# Design review: a helical minibinder for ScpB

The target is ScpB from Chlamydiia, a subunit of the chromosome-organizing SMC-Scp complex. The site poses a mixed chemical problem: its helices display aromatic rings, leucines and small alanines, bordered by charged and polar groups. A binder has to cover an uneven nonpolar surface while leaving the polar groups either paired or in contact with water.

The target sequence: MAREINLFEQEQIEIISPEKEEQSSNLSSALPDVLDQLQAAQKTQQQERFARQHAKRVIEALLFVSSDPLPFTKIREVVDTFEPLKPRIVRDLIMELQEEYLSQQRAFRLEEIAQGFLLRTCEEYSPYIDILLRNKRTEKLSQASAEVLAIIAYRQPITRPQMEAIRGVDCSGIVQNLLERQLIEALGKLEAPGRPTLYGITKDFLKHFGLRDIQELSTHEVL

The starting binder, 65 residues long: SNYFFDIFFDIAIKYIKKNKGYSDEEKKKDLKILKKLREKFKKGEISSAETLKILLKLQFKYIFK

Computed backbone of the complex, before any changes:
């Protein structure tokens, strides 16, 4: 993802002037109070619009520079530094961005992946992106590594002896490789002799496969 | 992301083709399911989550028999 985007979006405090000028009305003694109230309401509305638009642009900038899914709580933490918006408002702004990218037919979309938000290019452009990146290091999973990864994804939380019982062969090197790739992680220890480590899939796994969270992998008897 | 799905599709196909525990008829059926699934996935007609569930289930089915 590109690091810096053009930040010269002009954010001005715009005061929308009334198009018509004078009133020759007969309310001159009450007119200052009414005008004061109308001006205060207009100023408050303009301040609220500015705050929402500013927060929206900030959220967009955060998404643009992030290479990993950005949790909702992190987005809120940043927005709270300048404008404490209700969570519903922040969520609405994220959904507005998502809809804008879709309706403008951008080459990327805002998606909820790995319990966070991320900009991802549309799949249809993958062939062109592959051409650009074809000389980069490719992360190839060996057949054995993909096998063990599938077992962990399906049976997590699971220990290495349990994986080995399923496979019938040693998994220690494969588990180490998957840990190094950050596709699996230690979840704790099983309360059993030897206290073997429990493993599960990571947020990086979810990111690579485009999943929102682990619950999307619930098993189905029919399949 | 597309890279990882391609790996899992290729592996599932390989395991089905080399398997000796299931009948040729069942293997042909599951290969047809994979081909259709891959086409739907590339067209965006099926979600990544549902695609992965089916891939993992088929891969798991053929690993242990």
């Amino acid at each position: 993802m590109a690091r810096e985007i053009n930040l010269f979006e002009q954010e001005q405090i715009e005061i929308i002037s009334p198009e018509k000028e004078e009133q020759s009305s007969n309310l001159s003694s009450a007119l200052p109070d009414v005008l004061d109230q109308l001006q205060a309401a207009q100023k408050t509305q303009q301040q609220e619009r500015f705050a929402r638009q500013h927060a929206k642009r900030v959220i967009e900038a955060l998404l643009f520079v992030s290479s990993d899914p950005l949790p909702f709580t992190k987005i809120r933490e940043v927005v709270d530094t300048f404008e404490p918006l209700k969570p519903r408002i922040v969520r609405d702004l994220i959904m507005e961005l998502q809809e804008e990218y879709l309706s403008q037919q951008r080459a990327f979309r805002l998606e909820e992946i790995a319990q966070g938000f991320l900009l991802r290019t549309c799949e249809e452009y993958s062939p062109y992106i592959d051409i650009l990146l074809r000389n980069k290091r490719t992360e190839k999973l060996s057949q054995a590594s993909a096998e063990v990864l599938a077992i962990i994804a399906y049976r997590q939380p699971i220990t290495r002896p349990q994986m080995e019982a399923i496979r019938g062969v040693d998994c220690s090197g494969i588990v180490q490789n998957l840990l190094e790739r950050q596709l699996i992680e230690a979840l704790g220890k099983l309360e059993a002799p030897g206290r073997p480590t429990l493993y599960g899939i990571t947020k990086d796994f979810l990111k690579h496969f485009g999943l929102r969270d682990i619950q999307e992998l619930s098993t189905h008897e029919v399949l | 992301s597309n890279y990882f799905f391609d790996i899992f599709f290729d592996i599932a196909i390989k395991y089905i083709k080399k398997n000796k525990g299931y009948s040729d008829e069942e293997k042909k059926k599951d290969l047809k399911i994979l081909k259709k699934l891959r086409e739907k996935f590339k067209k965006g007609e099926i979600s990544s989550a549902e695609t992965l569930k089916i891939l993992l289930k088929l891969q798991f089915k053929y690993i242990f028999k």

All structures and binding outcomes here are computational estimates, and none has been measured. The binder meets the target with helices 1 and 3. Each round makes one or more swaps in the parent sequence, meaning the best design up to that point.

## The face formed by helices 1 and 3

The first round makes F60V, which is predicted to be advantageous and enters the parent sequence. On binder helix 3, Phe60 lies against target Tyr154 and Arg155. Valine keeps only the Tyr154 contact, while binder Phe64 takes up the packing against Arg155. The smaller side chain may leave room for this end of the helix to settle.

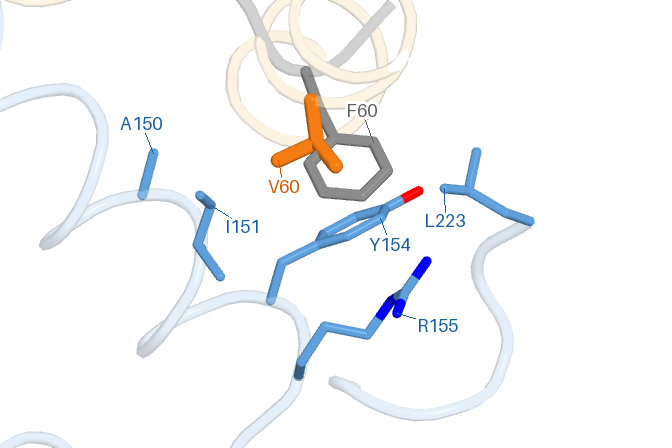
F60V near target Ile151, Tyr154 and Arg155, with the old side chain in gray, the new one in orange and target residues in blue. These views use one predicted model apiece and draw its polar contacts as dashes; the text counts only contacts that most of the models share.

With I11N and L52F together, predicted affinity is lower, so the parent sequence stands. Binder Ile11 rests on target Gln143, which asparagine only grazes. Binder Leu52 sits among target Phe205, Phe209, Leu211 and Leu217, and phenylalanine keeps all but Leu211. Nearby packing against target Glu216 and Leu217 also rearranges. Either swap could account for the decline.

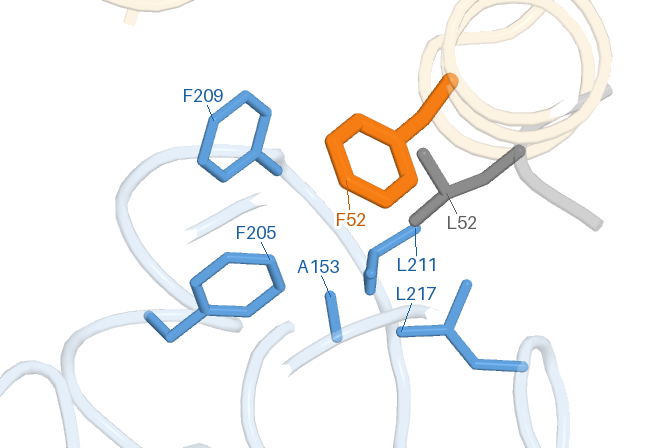
L52F among target Phe205, Phe209, Leu211 and Leu217.

Y3N is expected to hurt badly and is dropped. Binder Tyr3 only brushes target loop residues Glu139 and Lys140, yet with asparagine the binder can no longer be placed reliably. Such light contacts do not explain so large an effect.

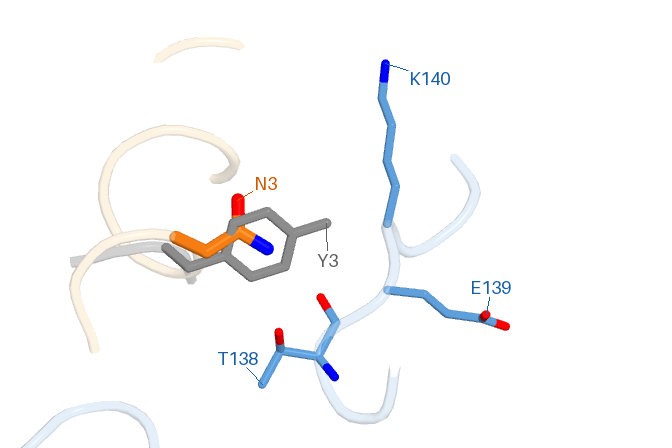
Y3N laid onto the earlier design's pose, beside target Thr138, Glu139 and Lys140.

S48N is expected to help and is carried forward. Binder Ser48 scarcely reaches the target stretch from Phe209 to Leu211, whereas asparagine forms a hydrogen bond to the backbone of Phe209. Its longer side chain probably spans a gap that serine cannot. Elsewhere, binder Ser1 gains a hydrogen bond to target Glu123.

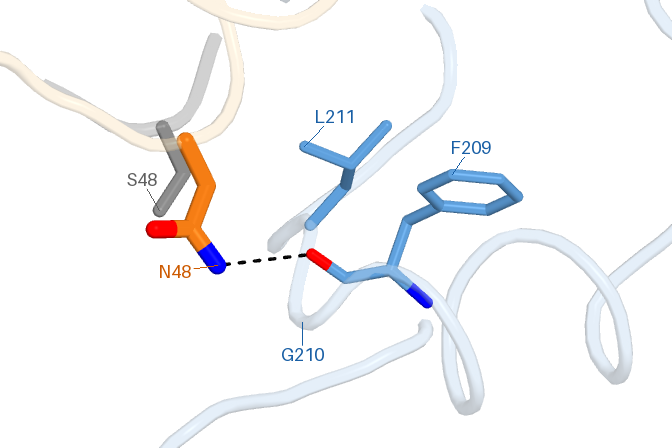
S48N beside target Phe209, Gly210 and Leu211.

## Helix 1 and the surface around target Phe209

The swap F8M is predicted to be severely damaging and is not kept. Binder Phe8 covers target Ala146, Leu149, Ala150 and Phe209, but the methionine variant has no dependable binding position. Both side chains are nonpolar, which suggests that this patch needs the breadth and rigidity of a ring.

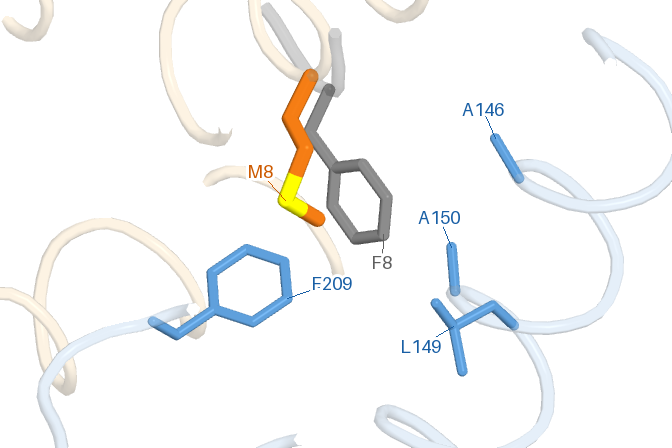
F8M laid onto the earlier design's pose, with target Ala146, Leu149, Ala150 and Phe209.

Pairing F4L with K57V gives much lower predicted affinity, and neither is retained. Binder Phe4 touches target Leu141, Leu183, His208 and Phe209, while leucine reaches only the last two. On helix 3, binder Lys57 packs against target Tyr154 and forms a salt bridge with Glu221; valine loses the bridge and merely skims the ring. Both helices give up contacts, so the cost cannot be assigned to one swap.

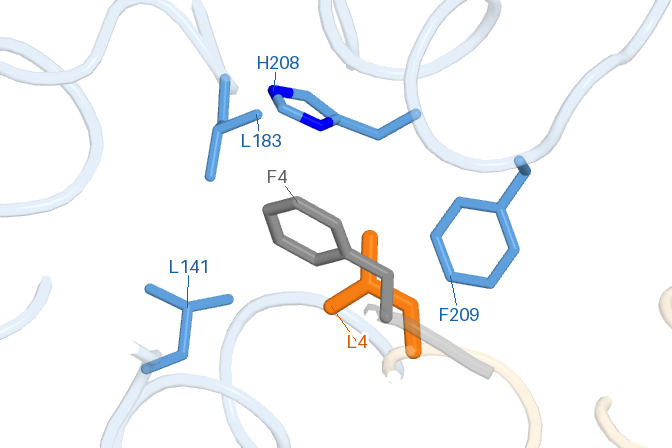
F4L among target Leu141, Leu183, His208 and Phe209.

F4I, made alone, is expected to hurt severely and is set aside. The pocket contacts of binder Phe4 give way to a complex too uncertain to interpret. Isoleucine is shorter and branches close to the backbone, so it plausibly cannot fill the space that the ring occupies.

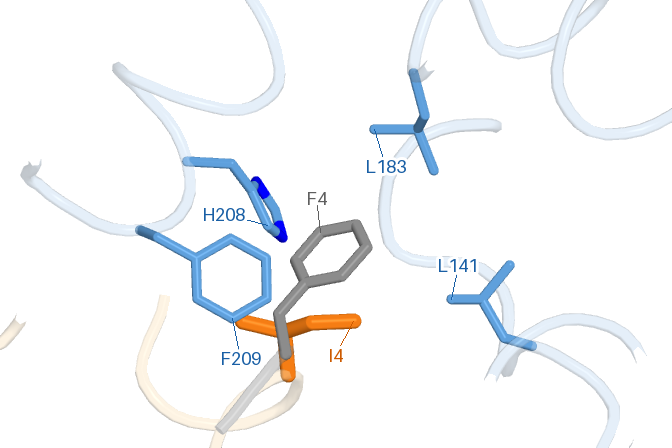
F4I with target Leu141, Leu183, His208 and Phe209.

The next round combines F4Y and F64E; predicted affinity is higher, and both join the parent sequence. Binder Tyr4 preserves the ring's contacts with target Leu141, His208 and Phe209, though it misses Leu183 in this model. Binder Glu64 still touches target Ile166, as Phe64 does, and adds a salt bridge to Arg155. That charge pair is a reasonable explanation for the gain, but neither swap is tested alone.

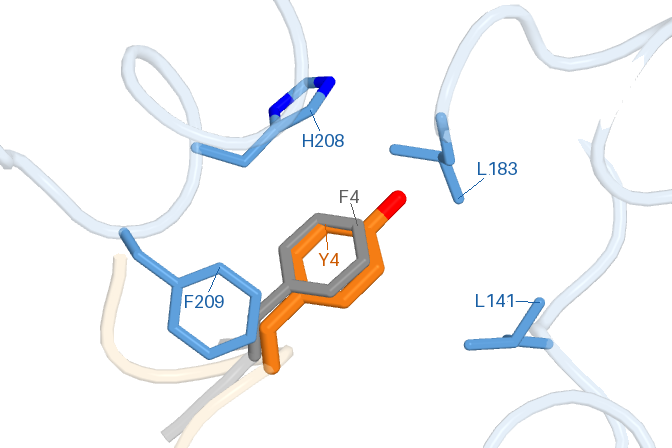
F4Y among target Leu141, Leu183, His208 and Phe209.

N2H with F5Y is predicted to be tolerated without clear benefit, leaving the parent sequence unchanged. Binder His2 reproduces the hydrogen bond and packing of asparagine with target Glu123. Binder Tyr5 stays against target Phe209 and adds a hydrogen bond to its backbone, while binder Asn48 gains one to the backbone of target Gly210. These new bonds may only repay the cost of displacing water.

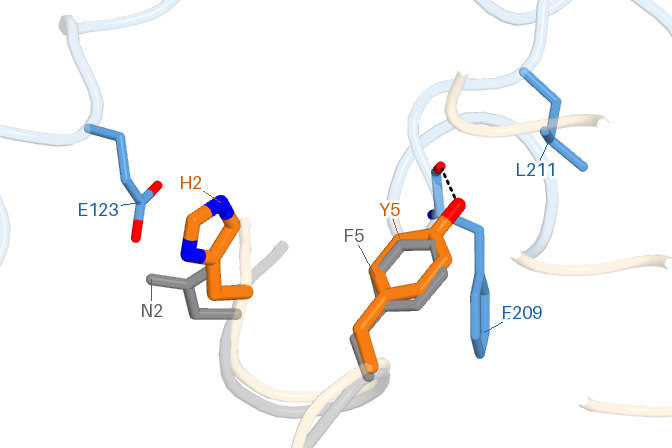
N2H and F5Y with target Glu123, Phe209 and Leu211.

## The target helix from Gln143 to Tyr154

L56F is predicted to be strongly damaging and is discarded. Binder Leu56 fits against target Ala150, Ala153 and Tyr154. Phenylalanine keeps these partners and also reaches target Phe205, but binder Leu52 trades Phe205 for target Leu211, and binder Gln59 leaves Ala150. The larger ring appears to win its extra contact by displacing its neighbors.

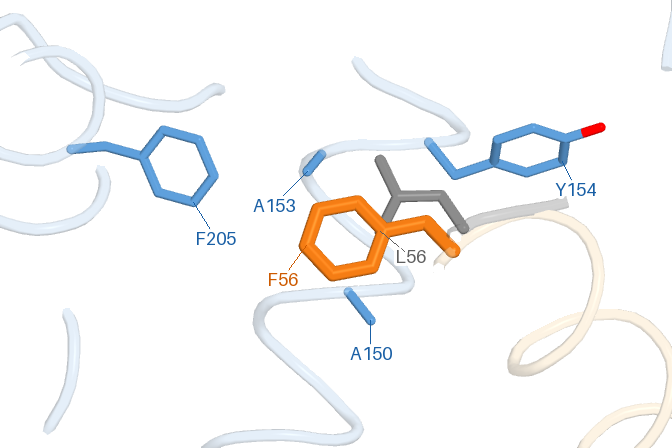
L56F against target Ala150, Ala153, Tyr154 and Phe205.

At the same position, L56M gives far lower predicted affinity, so leucine stays. Methionine holds on to target Ala150 and Ala153 but loses Tyr154. Together, the two rounds suggest a space matched to leucine's compact, forked shape.

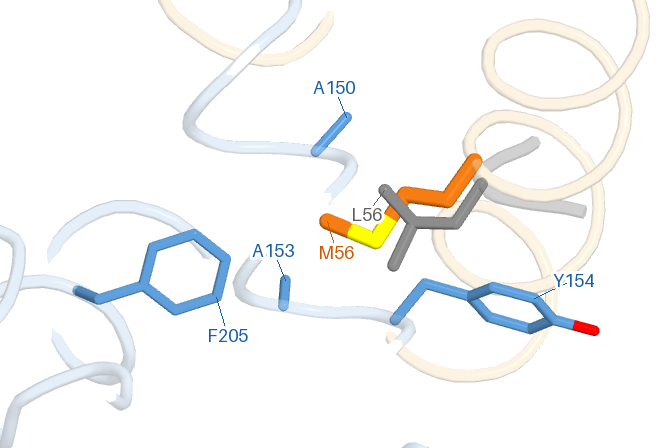
L56M with target Ala150, Ala153, Tyr154 and Phe205.

A round combining N2H, I11A, Y15R and Q59M is predicted to be advantageous, and all four swaps are adopted. Binder His2 maintains the contacts with target Glu123. At binder position 11, isoleucine's packing against target Gln143 becomes a backbone hydrogen bond. Binder Arg15 forms a salt bridge to target Glu147 in place of tyrosine's hydrogen bond and packing, and binder Met59 offers target Ala150 a less polar neighbor than glutamine.

Elsewhere, binder Ile7 and Ile63 gain packing against target Leu141 and Arg167 respectively, while binder Tyr3 and Lys14 lose hydrogen bonds. Charge pairing and a better nonpolar match may both contribute, but their shares cannot be separated.

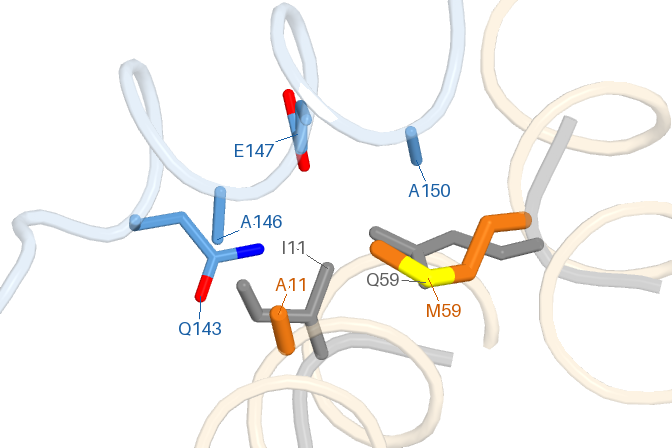
Q59M and I11A along target Gln143, Ala146, Glu147 and Ala150.

K57E leaves predicted affinity about level and is not taken up. Lysine and glutamate both lean on target Tyr154, presumably through their carbon stems, so the sign of the charge seems to matter little in this parent sequence.

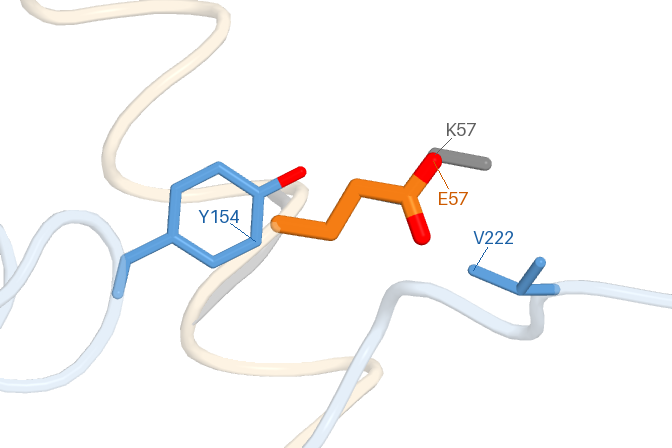
K57E near target Tyr154 and Val222.

Together, F5I, A11L, L52R and K57I are expected to hurt greatly, and none is kept. In the parent sequence, binder Phe5 touches target Phe209, binder Ala11 bonds to target Gln143, and binder Lys57 lies on target Tyr154. Binder Leu52 sits among target Phe205, Phe209 and Leu217. The variant yields no trustworthy placement to compare. Putting arginine's charge into that nonpolar cluster is a likely liability, though any of the swaps may contribute.

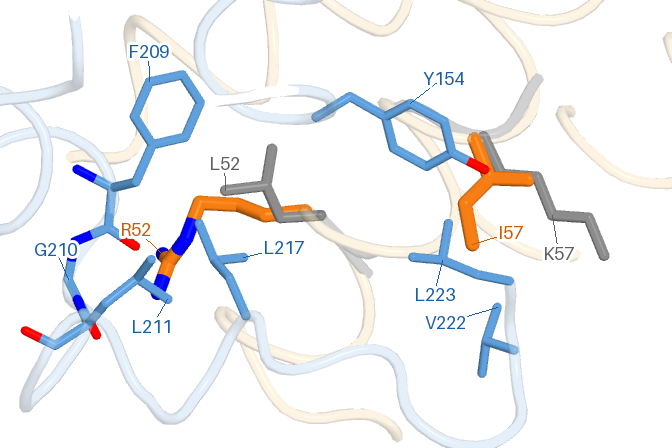
L52R and K57I laid onto the earlier design's pose, near target Tyr154, Phe209, Leu211 and Leu217.

## Helix 2 and the rim of the site

K32E is predicted to be neutral, and the parent sequence keeps its lysine. The position lies on binder helix 2, where neither side chain makes lasting contact with the target.

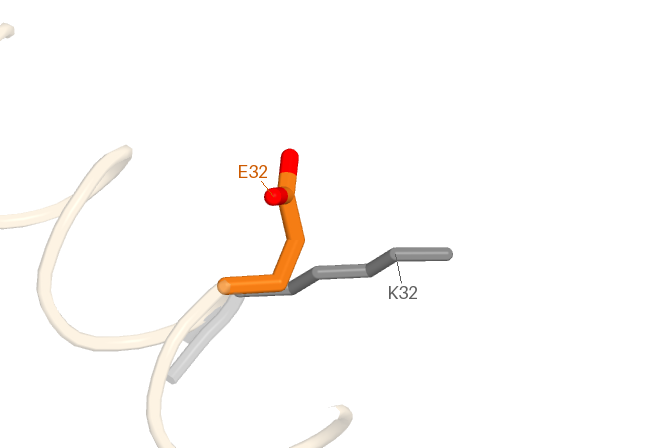
K32E, with no target residue close enough to be drawn.

V60I with E64R is predicted to be tolerated but brings no clear gain, so neither is carried forward. Binder Ile60 touches target Ile151 and Tyr154 just as valine does. Binder Arg64 replaces the salt bridge to target Arg155 with a close pair of positive charges, and binder Lys57 loses its contact with Tyr154. The contacts do not explain why this costs so little. The bridge may be worth less than it looks, or isoleucine may compensate.

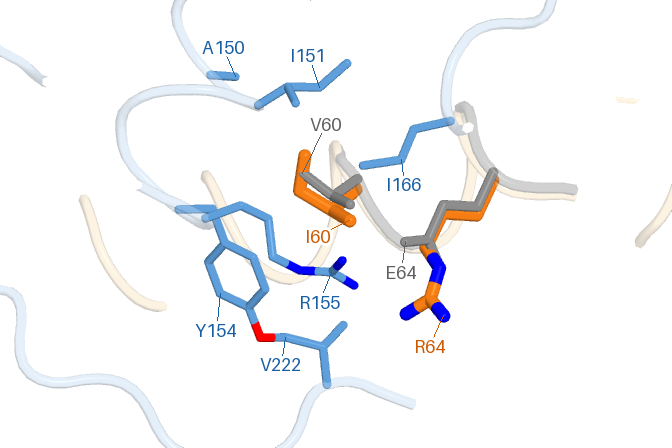
V60I and E64R near target Ile151, Tyr154, Arg155 and Ile166.

After I63L, predicted affinity is essentially unchanged, and isoleucine remains. Leucine keeps the contacts with target Glu147 and Ile151 but loses Arg167, while binder Met59 picks up Glu147. This position seems to accept either branching pattern.

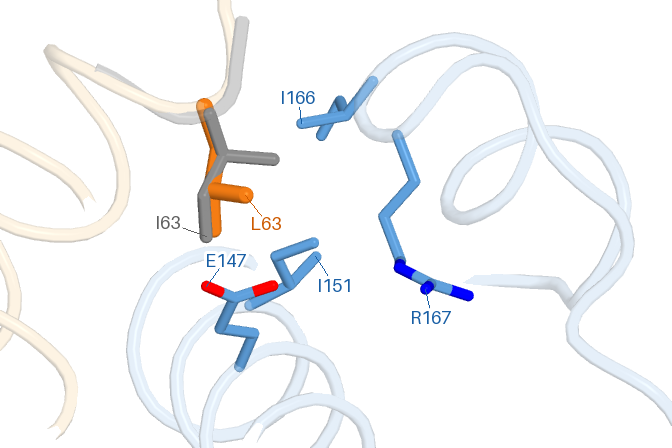
I63L beside target Glu147, Ile151, Ile166 and Arg167.

K14N is expected neither to help nor to hurt, and is not adopted. Binder Lys14 packs against target Gln143, whereas asparagine forms a hydrogen bond to it, apparently an even exchange.

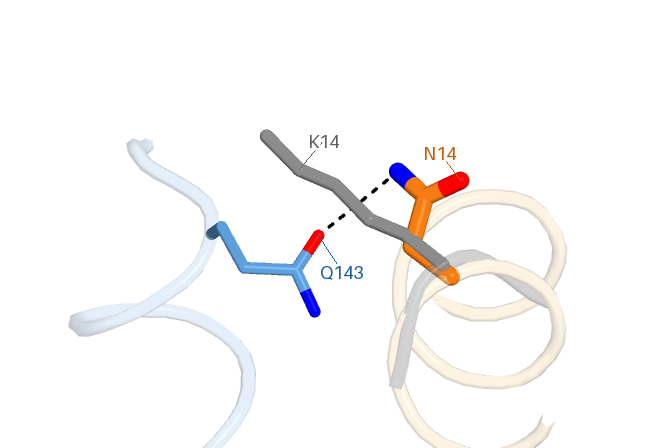
K14N beside target Gln143.

## The interface as a whole

The best design carries N2H, F4Y, I11A, Y15R, S48N, Q59M, F60V and F64E. Its predicted affinity is far higher than that of the starting binder, and its interface is modelled with confidence.

Its sequence: SHYYFDIFFDAAIKRIKKNKGYSDEEKKKDLKILKKLREKFKKGEISNAETLKILLKLMVKYIEK

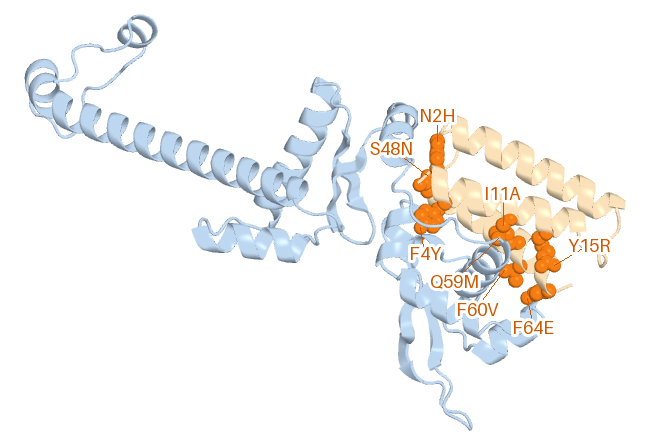
The whole final complex, with the target in pale blue, the binder in pale orange and side chains that differ from the start as orange spheres.

The predictions favor a nonpolar core with aromatic rings on helix 1 and leucines on helix 3. Binder position 4 suits phenylalanine or tyrosine against target His208 and Phe209, and position 8 suits phenylalanine over target Ala146, Leu149 and Ala150. Binder Leu56 is strongly preferred to phenylalanine or methionine. Binder Leu52 also looks worth keeping, although it is only ever changed alongside other residues, and so does Tyr3, for reasons its contacts leave unclear.

Around that core, the predictions favor a branched aliphatic residue at binder position 60 and an asparagine at 48 that reaches the target backbone. Binder Ala11, Arg15, Met59 and Glu64 belong to favorable combinations, with Arg15 and Glu64 pairing with target Glu147 and Arg155, but their individual value is unresolved. Binder positions 14, 32, 57 and 63 each accept a single swap with little predicted change. The swaps to avoid are those that remove the rings at positions 3, 4 and 8, reshape Leu56, or, less certainly, bring bulk or charge to position 52.